# Designing a helical minibinder against an ACB domain from Diversispora

The target was an ACB domain-containing protein from the fungus Diversispora; domains of this family are known for binding acyl-CoA. The chain modelled here may be only one domain of the full protein.

Target sequence: MAQDLFKQAGDNFTALVSSANVSNEDQLKAYGWYKQATVGDASSTRPTGLFSKETAKWDAWFERKGKSQDEAKQEYINWVNELRVKYA

The binder was a 94-residue helical minibinder.

Starting design: SRVLTEEEKKQKKKEEEEDEKQQKKFEKEGDVLEAELISLIKQLRSALKSGSSEEIIETIIEQIIEVLIKIKEGLERVLIHQNEANARKAKYNQ

Modelled complex:
Amino acid sequence: MAQDLFKQAGDNFTALVSSANVSNEDQLKAYGWYKQATVGDASSTRPTGLFSKETAKWDAWFERKGKSQDEAKQEYINWVNELRVKYA
Amino acid sequence: SRVLTEEEKKQKKKEEEEDEKQQKKFEKEGDVLEAELISLIKQLRSALKSGSSEEIIETIIEQIIEVLIKIKEGLERVLIHQNEANARKAKYNQ
Repeated sequence: MAQDLFKQAGDNFTALVSSANVSNEDQLKAYGWYKQATVGDASSTRPTGLFSKETAKWDAWFERKGKSQDEAKQEYINWVNELRVKYA
Repeated sequence: SRVLTEEEKKQKKKEEEEDEKQQKKFEKEGDVLEAELISLIKQLRSALKSGSSEEIIETIIEQIIEVLIKIKEGLERVLIHQNEANARKAKYNQ
């Protein structure tokens, strides 16, 4: 049941980004929770490139280090729901 | 989603190429700032080990602060650019 809601949140996020101008910061936060939920903790090796997109994505993921995958799934669901309201 | 005209496809590709070019320019600026910061941190460590004067140490610290401010300002410009790039892409979905 939680996995079904998580998959639904992913589909909803994809649809939202396709239909609205979701800010980069909001998308990065979604990315961070998604990676924490699906992979777990980010590696301890930060990418090089102070202003690169890859570094920004890793930073968003690393910020959620230590959260369990189940916690991160719930946070992802919550964040996508908030974004659907914000960009309604 | 909608089907783009050939003119819209060409314009979208051009805008994406311009956005990526600007992103790479920011990335190069970030590489320079990162190298400057690392060099200054190494200079600070060396000055501390050698017992340099407080004046020398303070000068190095001021230079580090200046670079950190430039990094903060550069990150702000990168985020603005990325939001603008996202907005340009989104118009082809609506």

Every structure and every outcome below was computed, from predicted complexes and their interface scores; nothing was measured at the bench.

## The site and the starting interface

The site combined two neighbouring surfaces of the target. One was polar: Ser18, Ser19, Asn21, Ser23, Asn24 and Gln27, with Val17, Val22 and Leu28 among them. The other was a loop, Gly49 to Ser52, that offered the greasy side chains of Leu50 and Phe51 and ended beside the positively charged Lys53.

Two binder helices covered it. On helix 1, Leu33 packed against the target's Phe51, Glu34 against Leu50 and Glu27 against Ser52, while Gln23 hydrogen-bonded to the backbone of Phe51 and Glu20 formed a salt bridge with Lys53. On helix 2, Ile71, Leu75 and Val78 covered Leu50 and Phe51. Further along, Gln82, Asn83, Ala87 and Asn93 met the polar surface, and Gln94 followed just past the helix.

Each design below was compared with the parent, meaning the best design up to that point. A design replaced the parent only if it was predicted to be better.

## Asp31 to Ser with Ile71 to Val

The first design changed both helices. Asp31 sat near the target's Gly49 and Leu50 with little real contact, while Ile71 packed directly on Leu50. The pair was far less likely to bind, by the model, and the parent stayed. No trustworthy pose came back, so there were no new contacts to read. Valine is smaller than isoleucine and may have covered Leu50 less well, but the two changes were not separated.

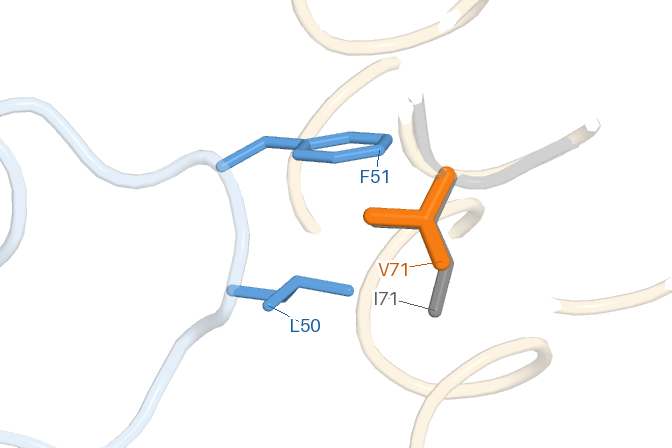
Ile71 to Val laid onto the earlier pose, near the target's Leu50 and Phe51: old side chain gray, new one orange, target residues blue. Only one of the repeated predictions is pictured each time, with dashes for its possible hydrogen bonds; the text counts only contacts that most of the models share.

## Asp31 to Leu with Glu34 to Tyr

Asp31 was changed again, this time to a greasy residue, together with Glu34, which packed on the target's Leu50. This design came out far behind in the prediction, and the parent was kept. Again the model could not place the binder with confidence. Two larger side chains may have crowded the loop, though the contacts cannot confirm it.

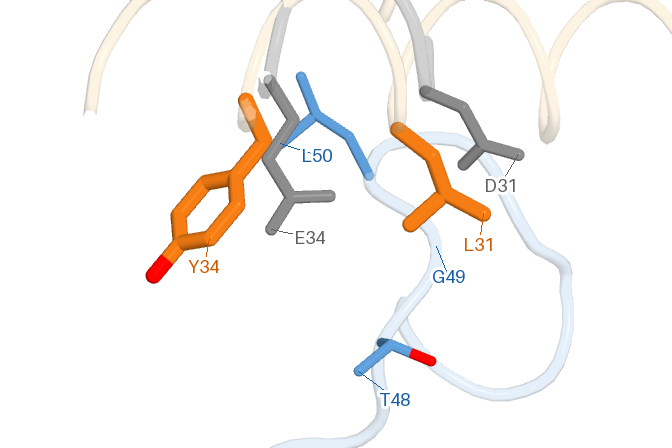
Asp31 to Leu and Glu34 to Tyr laid onto the earlier pose, near the target's Thr48, Gly49 and Leu50.

## Glu20 to Ile with Glu34 to Leu

Both substitutions replaced an acid on helix 1 with a greasy residue. Glu20 held the salt bridge to the target's Lys53, and Glu34 lay against Leu50. The result was expected to be a much weaker binder, so the parent did not change. No reliable pose was available. Isoleucine cannot pair with a lysine's charge, which may explain part of the loss, but the share owed to position 34 is unknown.

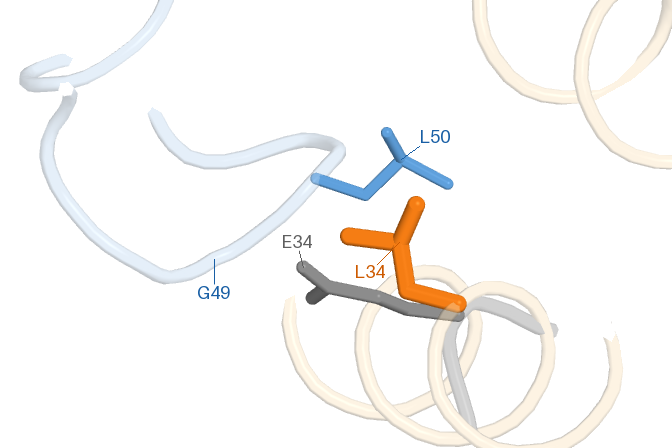
Glu34 to Leu laid onto the earlier pose, near the target's Gly49 and Leu50.

## Leu79 to Asn

Leu79, on helix 2, made only slight contact with the target's Asn24. Changed alone, it gave a design far more likely to bind, by the model, and this became the new parent. Asn79 hydrogen-bonded to Asn24, while Gln82 gave up its own hydrogen bond to that residue but still packed on it. A polar amide probably suits this polar neighbour better than a greasy leucine did.

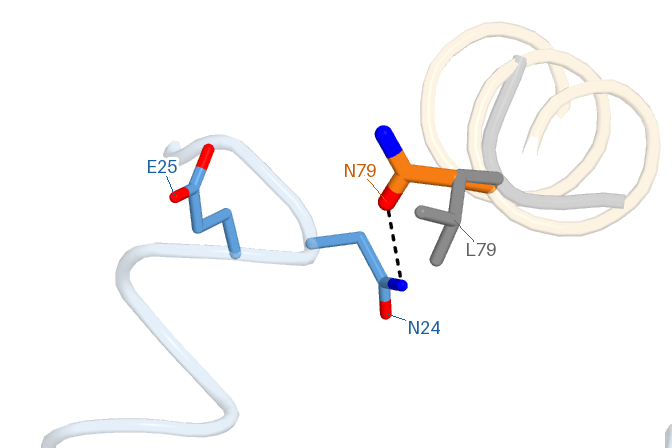
Leu79 to Asn, near the target's Asn24 and Glu25.

## Glu27 to Lys with Ala87 to Leu

Glu27 packed on the target's Ser52, and the backbone of Ala87 hydrogen-bonded to Asn21. With both substituted, the design fell far behind its parent in the prediction and was dropped. Leu87 kept the backbone bond and added packing on Asn21, but Lys27 held no lasting contact, and Gln23 lost its bond to the backbone of Phe51. Glu29 newly packed on Phe51. Placing a positive charge near Lys53 is a plausible cause, though the pair was never split.

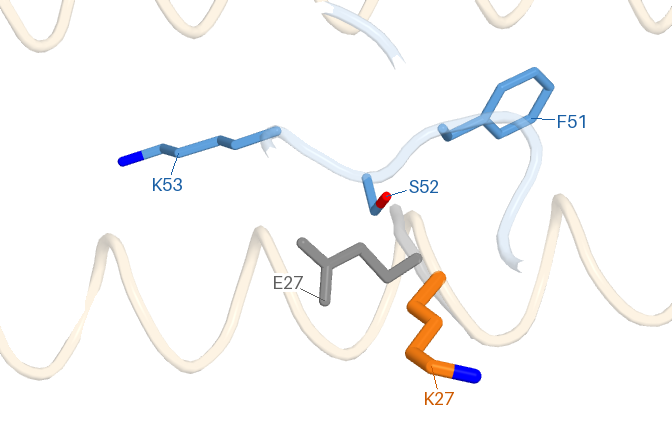
Glu27 to Lys, near the target's Phe51, Ser52 and Lys53.

## Ile71 to Val with Asn86 to Phe

Ile71, packed on the target's Leu50, was again shortened to valine. Asn86, which lay loosely near Asn21, Val22, Asn24 and Gln27, became phenylalanine. The model expected a much weaker binder, and the parent remained. It gave no dependable pose. A bulky aromatic ring may fit poorly among these polar residues, but the valine could equally have contributed.

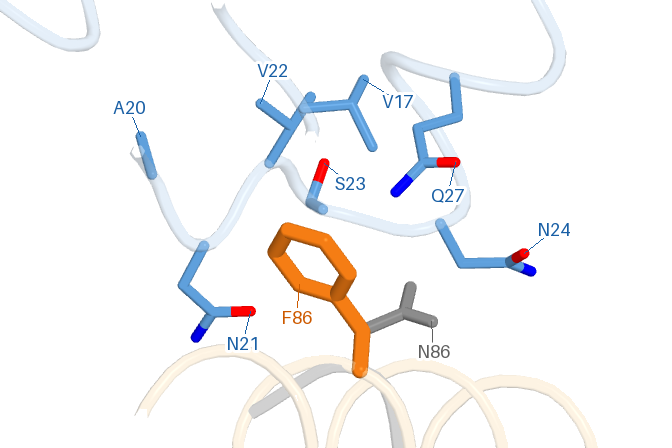
Asn86 to Phe laid onto the earlier pose, near the target's Val17, Ala20, Asn21, Val22, Ser23, Asn24 and Gln27.

## Asn83 to Thr

Asn83 hydrogen-bonded to the backbone of the target's Asn24. Threonine in its place left the prediction essentially level, and the parent was retained. Thr83 kept that bond and also packed on Ser23. Both side chains are polar and can make the same bond, which probably explains why so little changed.

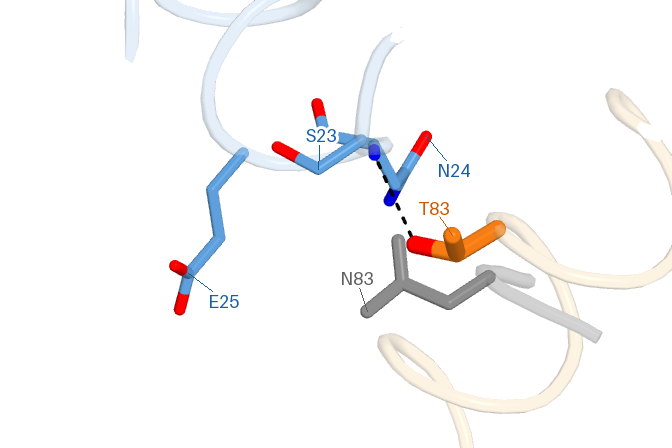
Asn83 to Thr, near the target's Ser23, Asn24 and Glu25.

## Gln82 to Met with Asn86 to Ala

Gln82 packed on the target's Asn24, and Asn86 sat loosely among Asn21, Val22, Asn24 and Gln27. Replacing both with nonpolar residues made binding less likely, by the model, so the parent stood. Met82 packed on both Asn24 and Lys53, yet Ala86 kept only a slight touch on Asn21. The pair removed two polar groups from a polar area, a likely cost that the added packing did not repay.

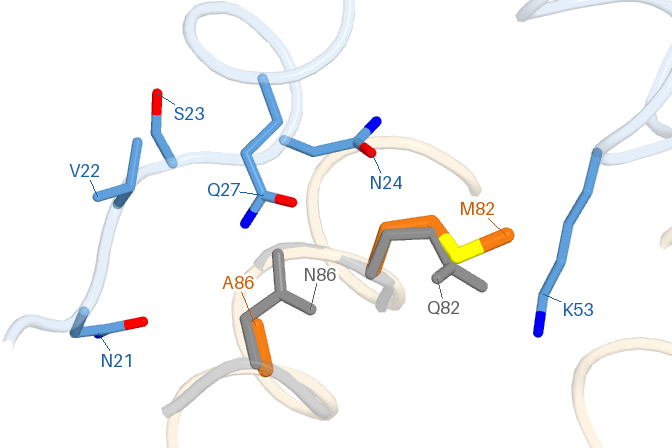
Gln82 to Met and Asn86 to Ala, near the target's Asn21, Val22, Ser23, Asn24, Gln27 and Lys53.

## Glu76 to Lys with Asn83 to Thr

Threonine at 83 was tried again on the same parent, now with a charge reversal at Glu76, a helix 2 residue with no lasting contact to the target. This design came out ahead in the prediction and became the parent. Thr83 again bonded to the backbone of Asn24 and packed on Ser23, Ala87 now packed on Asn21, and Lys76 still touched nothing steadily. Since threonine alone had made no clear difference, Lys76 probably mattered, alone or in combination, but the contacts do not show how.

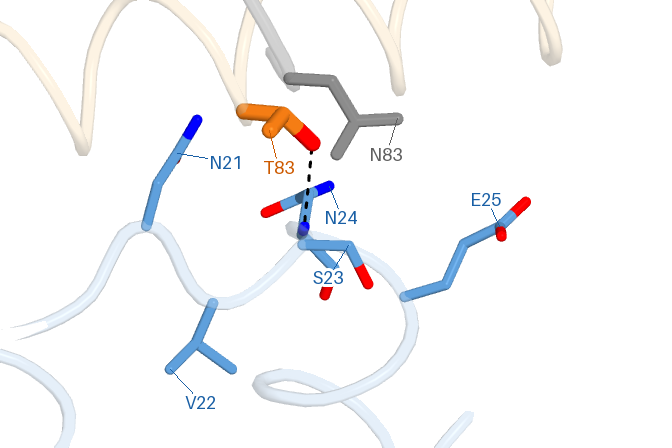
Asn83 to Thr, near the target's Asn21, Val22, Ser23, Asn24 and Glu25.

## Asn86 to Leu

In the new parent, Asn86 lay close to the target's Asn24 and Gln27 without firm contact. Leucine there was predicted to bind about as well, and the parent was unchanged. Leu86 did pack on Asn24. A greasy side chain offers nothing to the polar group of Gln27, which may be why the extra packing brought no clear gain.

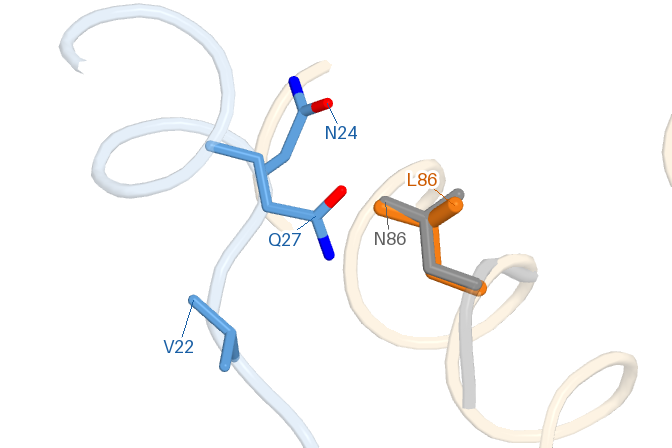
Asn86 to Leu, near the target's Val22, Asn24 and Gln27.

## Asn86 to Ser

The same loosely placed Asn86 was next changed to serine, a small polar residue. This one was expected to be a stronger binder, and it was carried forward as the parent. Ser86 hydrogen-bonded to the target's Gln27, and Asn93 now packed on Ser18. A compact hydroxyl seems to suit the polar Gln27.

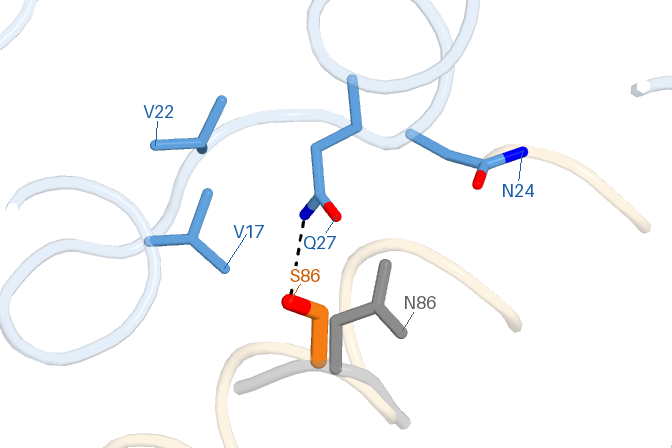
Asn86 to Ser, near the target's Val17, Val22, Asn24 and Gln27.

## Phe26 to Tyr with Arg45 to Lys

Phe26, on helix 1, only grazed the target's Phe51, and Arg45 made no lasting contact. Substituting both produced no clear change in predicted binding, so the parent held. Tyr26 grazed Phe51 just as before, and Lys45 stayed free of the target. Both swaps were conservative, one aromatic for another and one positive charge for another.

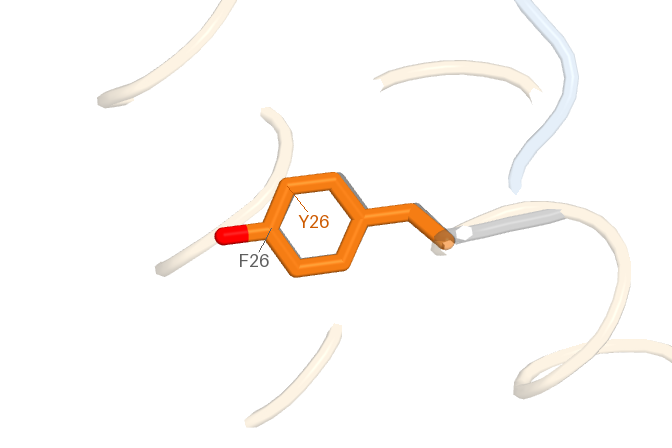
Phe26 to Tyr, with no target residue close enough to be drawn.

## Phe26 to Tyr

Tyrosine was then tested alone at position 26, where phenylalanine had only a faint contact with the target's Phe51. The model again rated the design level with its parent, which was kept. The faint contact persisted, and the added hydroxyl found no partner on the target.

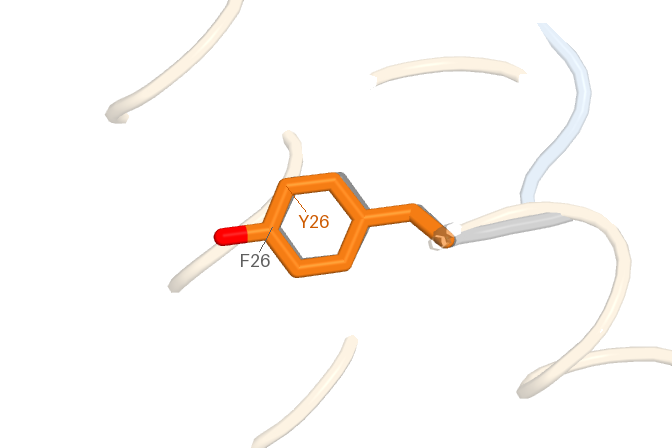
Phe26 to Tyr as a single change, with no target residue close enough to be drawn.

## Arg45 to Lys

Arg45 was also changed alone; it had no steady contact with the target. Predicted binding was about equal, and the parent stayed in place. Lys45 made no steady contact either, and the positive charge was preserved, so little reason for a change was apparent.

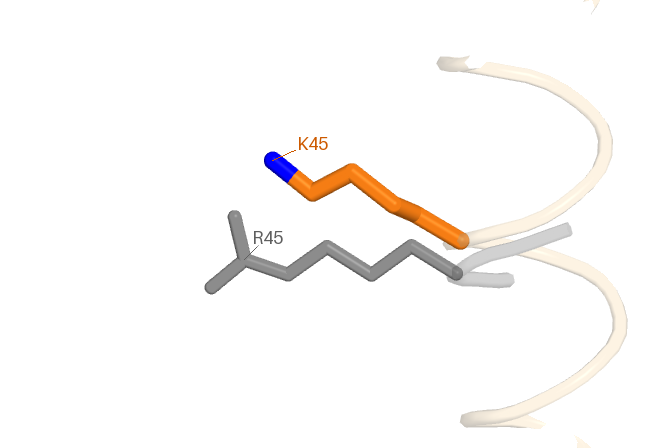
Arg45 to Lys, with no target residue close enough to be drawn.

## Phe26 to Leu with Glu34 to Gln

Phe26 grazed the target's Phe51, while Glu34 packed on Leu50. After both substitutions the design was neither clearly more nor less likely to bind, by the model, and the parent remained. Leu26 kept the slight contact. Gln34 still packed on Leu50 and gained a hydrogen bond to the backbone of Thr48. Glutamine is close to glutamate in size, which probably let it keep the same place.

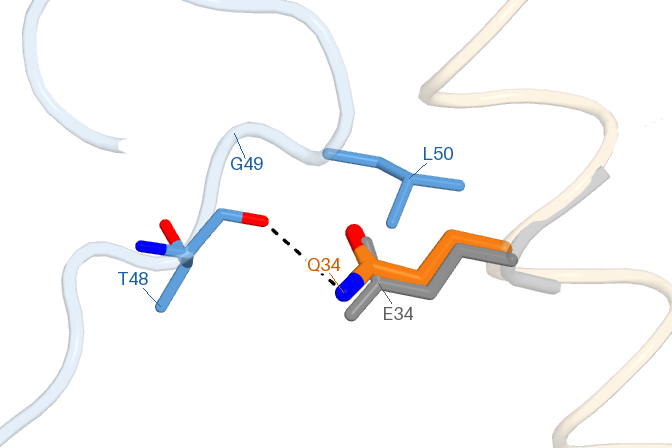
Glu34 to Gln, near the target's Thr48, Gly49 and Leu50.

## Ile65 to Lys with Asn93 to Glu

Ile65 had no lasting contact with the target, whereas Asn93, near the end of helix 2, packed on Ser18. Together the two substitutions moved the design ahead in the prediction, and it became the parent. Glu93 hydrogen-bonded to Ser18; Lys65 remained without steady contact. An acid is a sensible partner for a serine hydroxyl, but Lys65 may have helped in ways the contacts do not reveal.

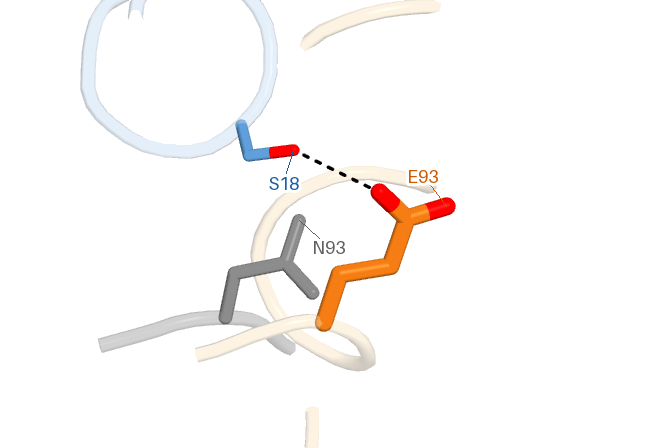
Asn93 to Glu, near the target's Ser18.

## Phe26 to Lys with Glu34 to Lys

Two lysines were placed on helix 1, one at Phe26, which grazed the target's Phe51, and one at Glu34, which packed on Leu50. Binding became far less likely, by the model, and the parent was kept. No pose could be relied on. Positive charge may be unwelcome beside this greasy loop, though which lysine did the harm was not resolved.

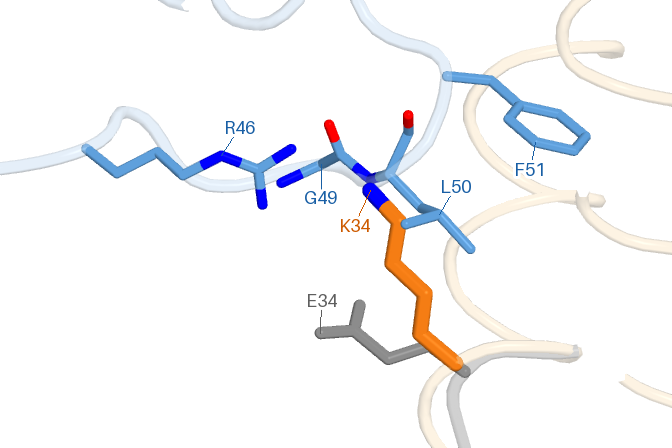
Glu34 to Lys laid onto the earlier pose, near the target's Arg46, Gly49, Leu50 and Phe51.

## Gln82 to Ser

Gln82 packed on both Asn24 and Lys53 of the target. Shortened to serine, it gave a design expected to be a weaker binder, and the parent did not change. Ser82 still packed on Asn24 but no longer reached Lys53, and Glu93 lost its hydrogen bond to Ser18. The smaller side chain probably covers too little here.

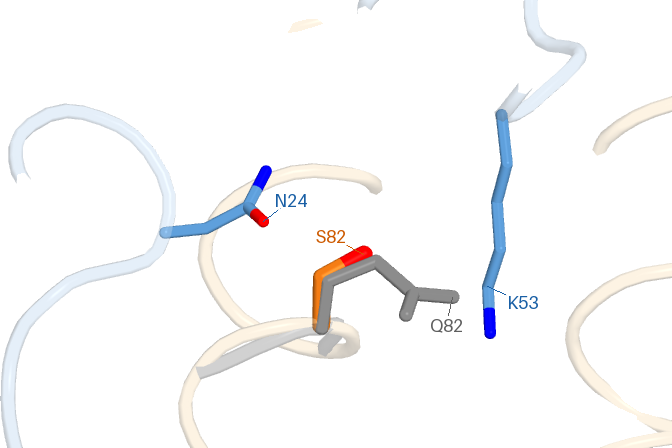
Gln82 to Ser, near the target's Asn24 and Lys53.

## Gly30 to Leu with Leu75 to Phe

Gly30 lay close to the target's Leu50 and Phe51 with little contact, and Leu75 packed on Phe51. Enlarging both left the design far behind in the prediction, and the parent stood. The model offered no confident placement. The added bulk may not fit against the loop, but the two changes were not tested apart.

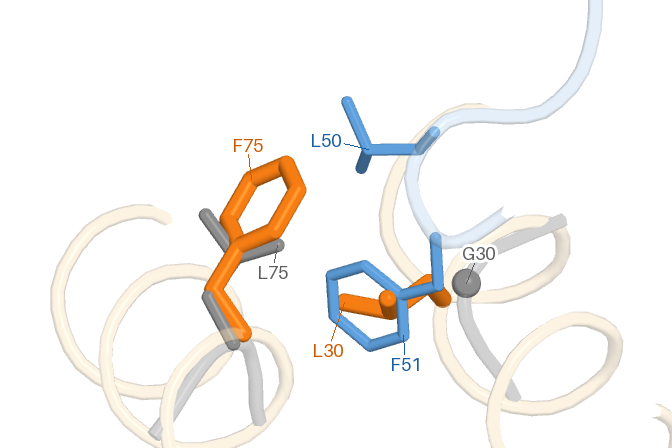
Gly30 to Leu and Leu75 to Phe laid onto the earlier pose, near the target's Leu50 and Phe51.

## The best design

The best design overall was the one carrying Ile65 to Lys, Glu76 to Lys, Leu79 to Asn, Asn83 to Thr, Asn86 to Ser and Asn93 to Glu. It was predicted to be a far stronger binder than the starting design, with a confident interface.

Final design: SRVLTEEEKKQKKKEEEEDEKQQKKFEKEGDVLEAELISLIKQLRSALKSGSSEEIIETIIEQIKEVLIKIKEGLKRVNIHQTEASARKAKYEQ

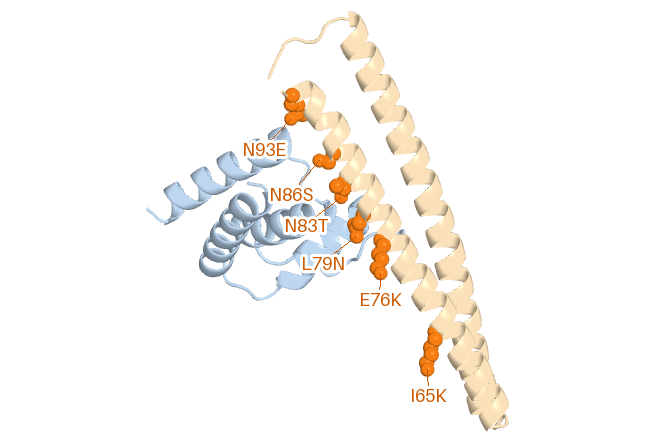
The whole final complex, with the target in pale blue, the binder in pale orange and the side chains that differ from the start as orange spheres.

## What this target wants from a binder

Against the target's Leu50 and Phe51, the predictions favored keeping the greasy set of Leu33, Ile71, Leu75 and Val78. Designs with valine at 71 or phenylalanine at 75 fell far behind, though always alongside another change. At position 34, glutamate served well and glutamine was tolerated; tyrosine, leucine and lysine appeared only in pairs that lost badly.

Against the polar surface, the predictions favored side chains that can hydrogen-bond. Asn79 facing Asn24 had the clearest support, as a large gain from a single change. Ser86 facing Gln27 was also a gain on its own, while leucine there brought none. Thr83 kept the bond to the backbone of Asn24 about as well as asparagine. Glu93 suited Ser18, but was tested only together with Lys65. Position 82 favored glutamine, long enough to reach both Asn24 and Lys53: serine alone was worse, and methionine was worse in a pair.

Near Lys53, the cautious choice is to avoid adding positive charge, since lysine at 27 appeared in a design that lost heavily. The value of Glu20 is less settled, because its salt bridge no longer featured in the final interface. Lysines at 65 and 76 came with gains but without steady target contacts, so they are worth keeping and testing one at a time.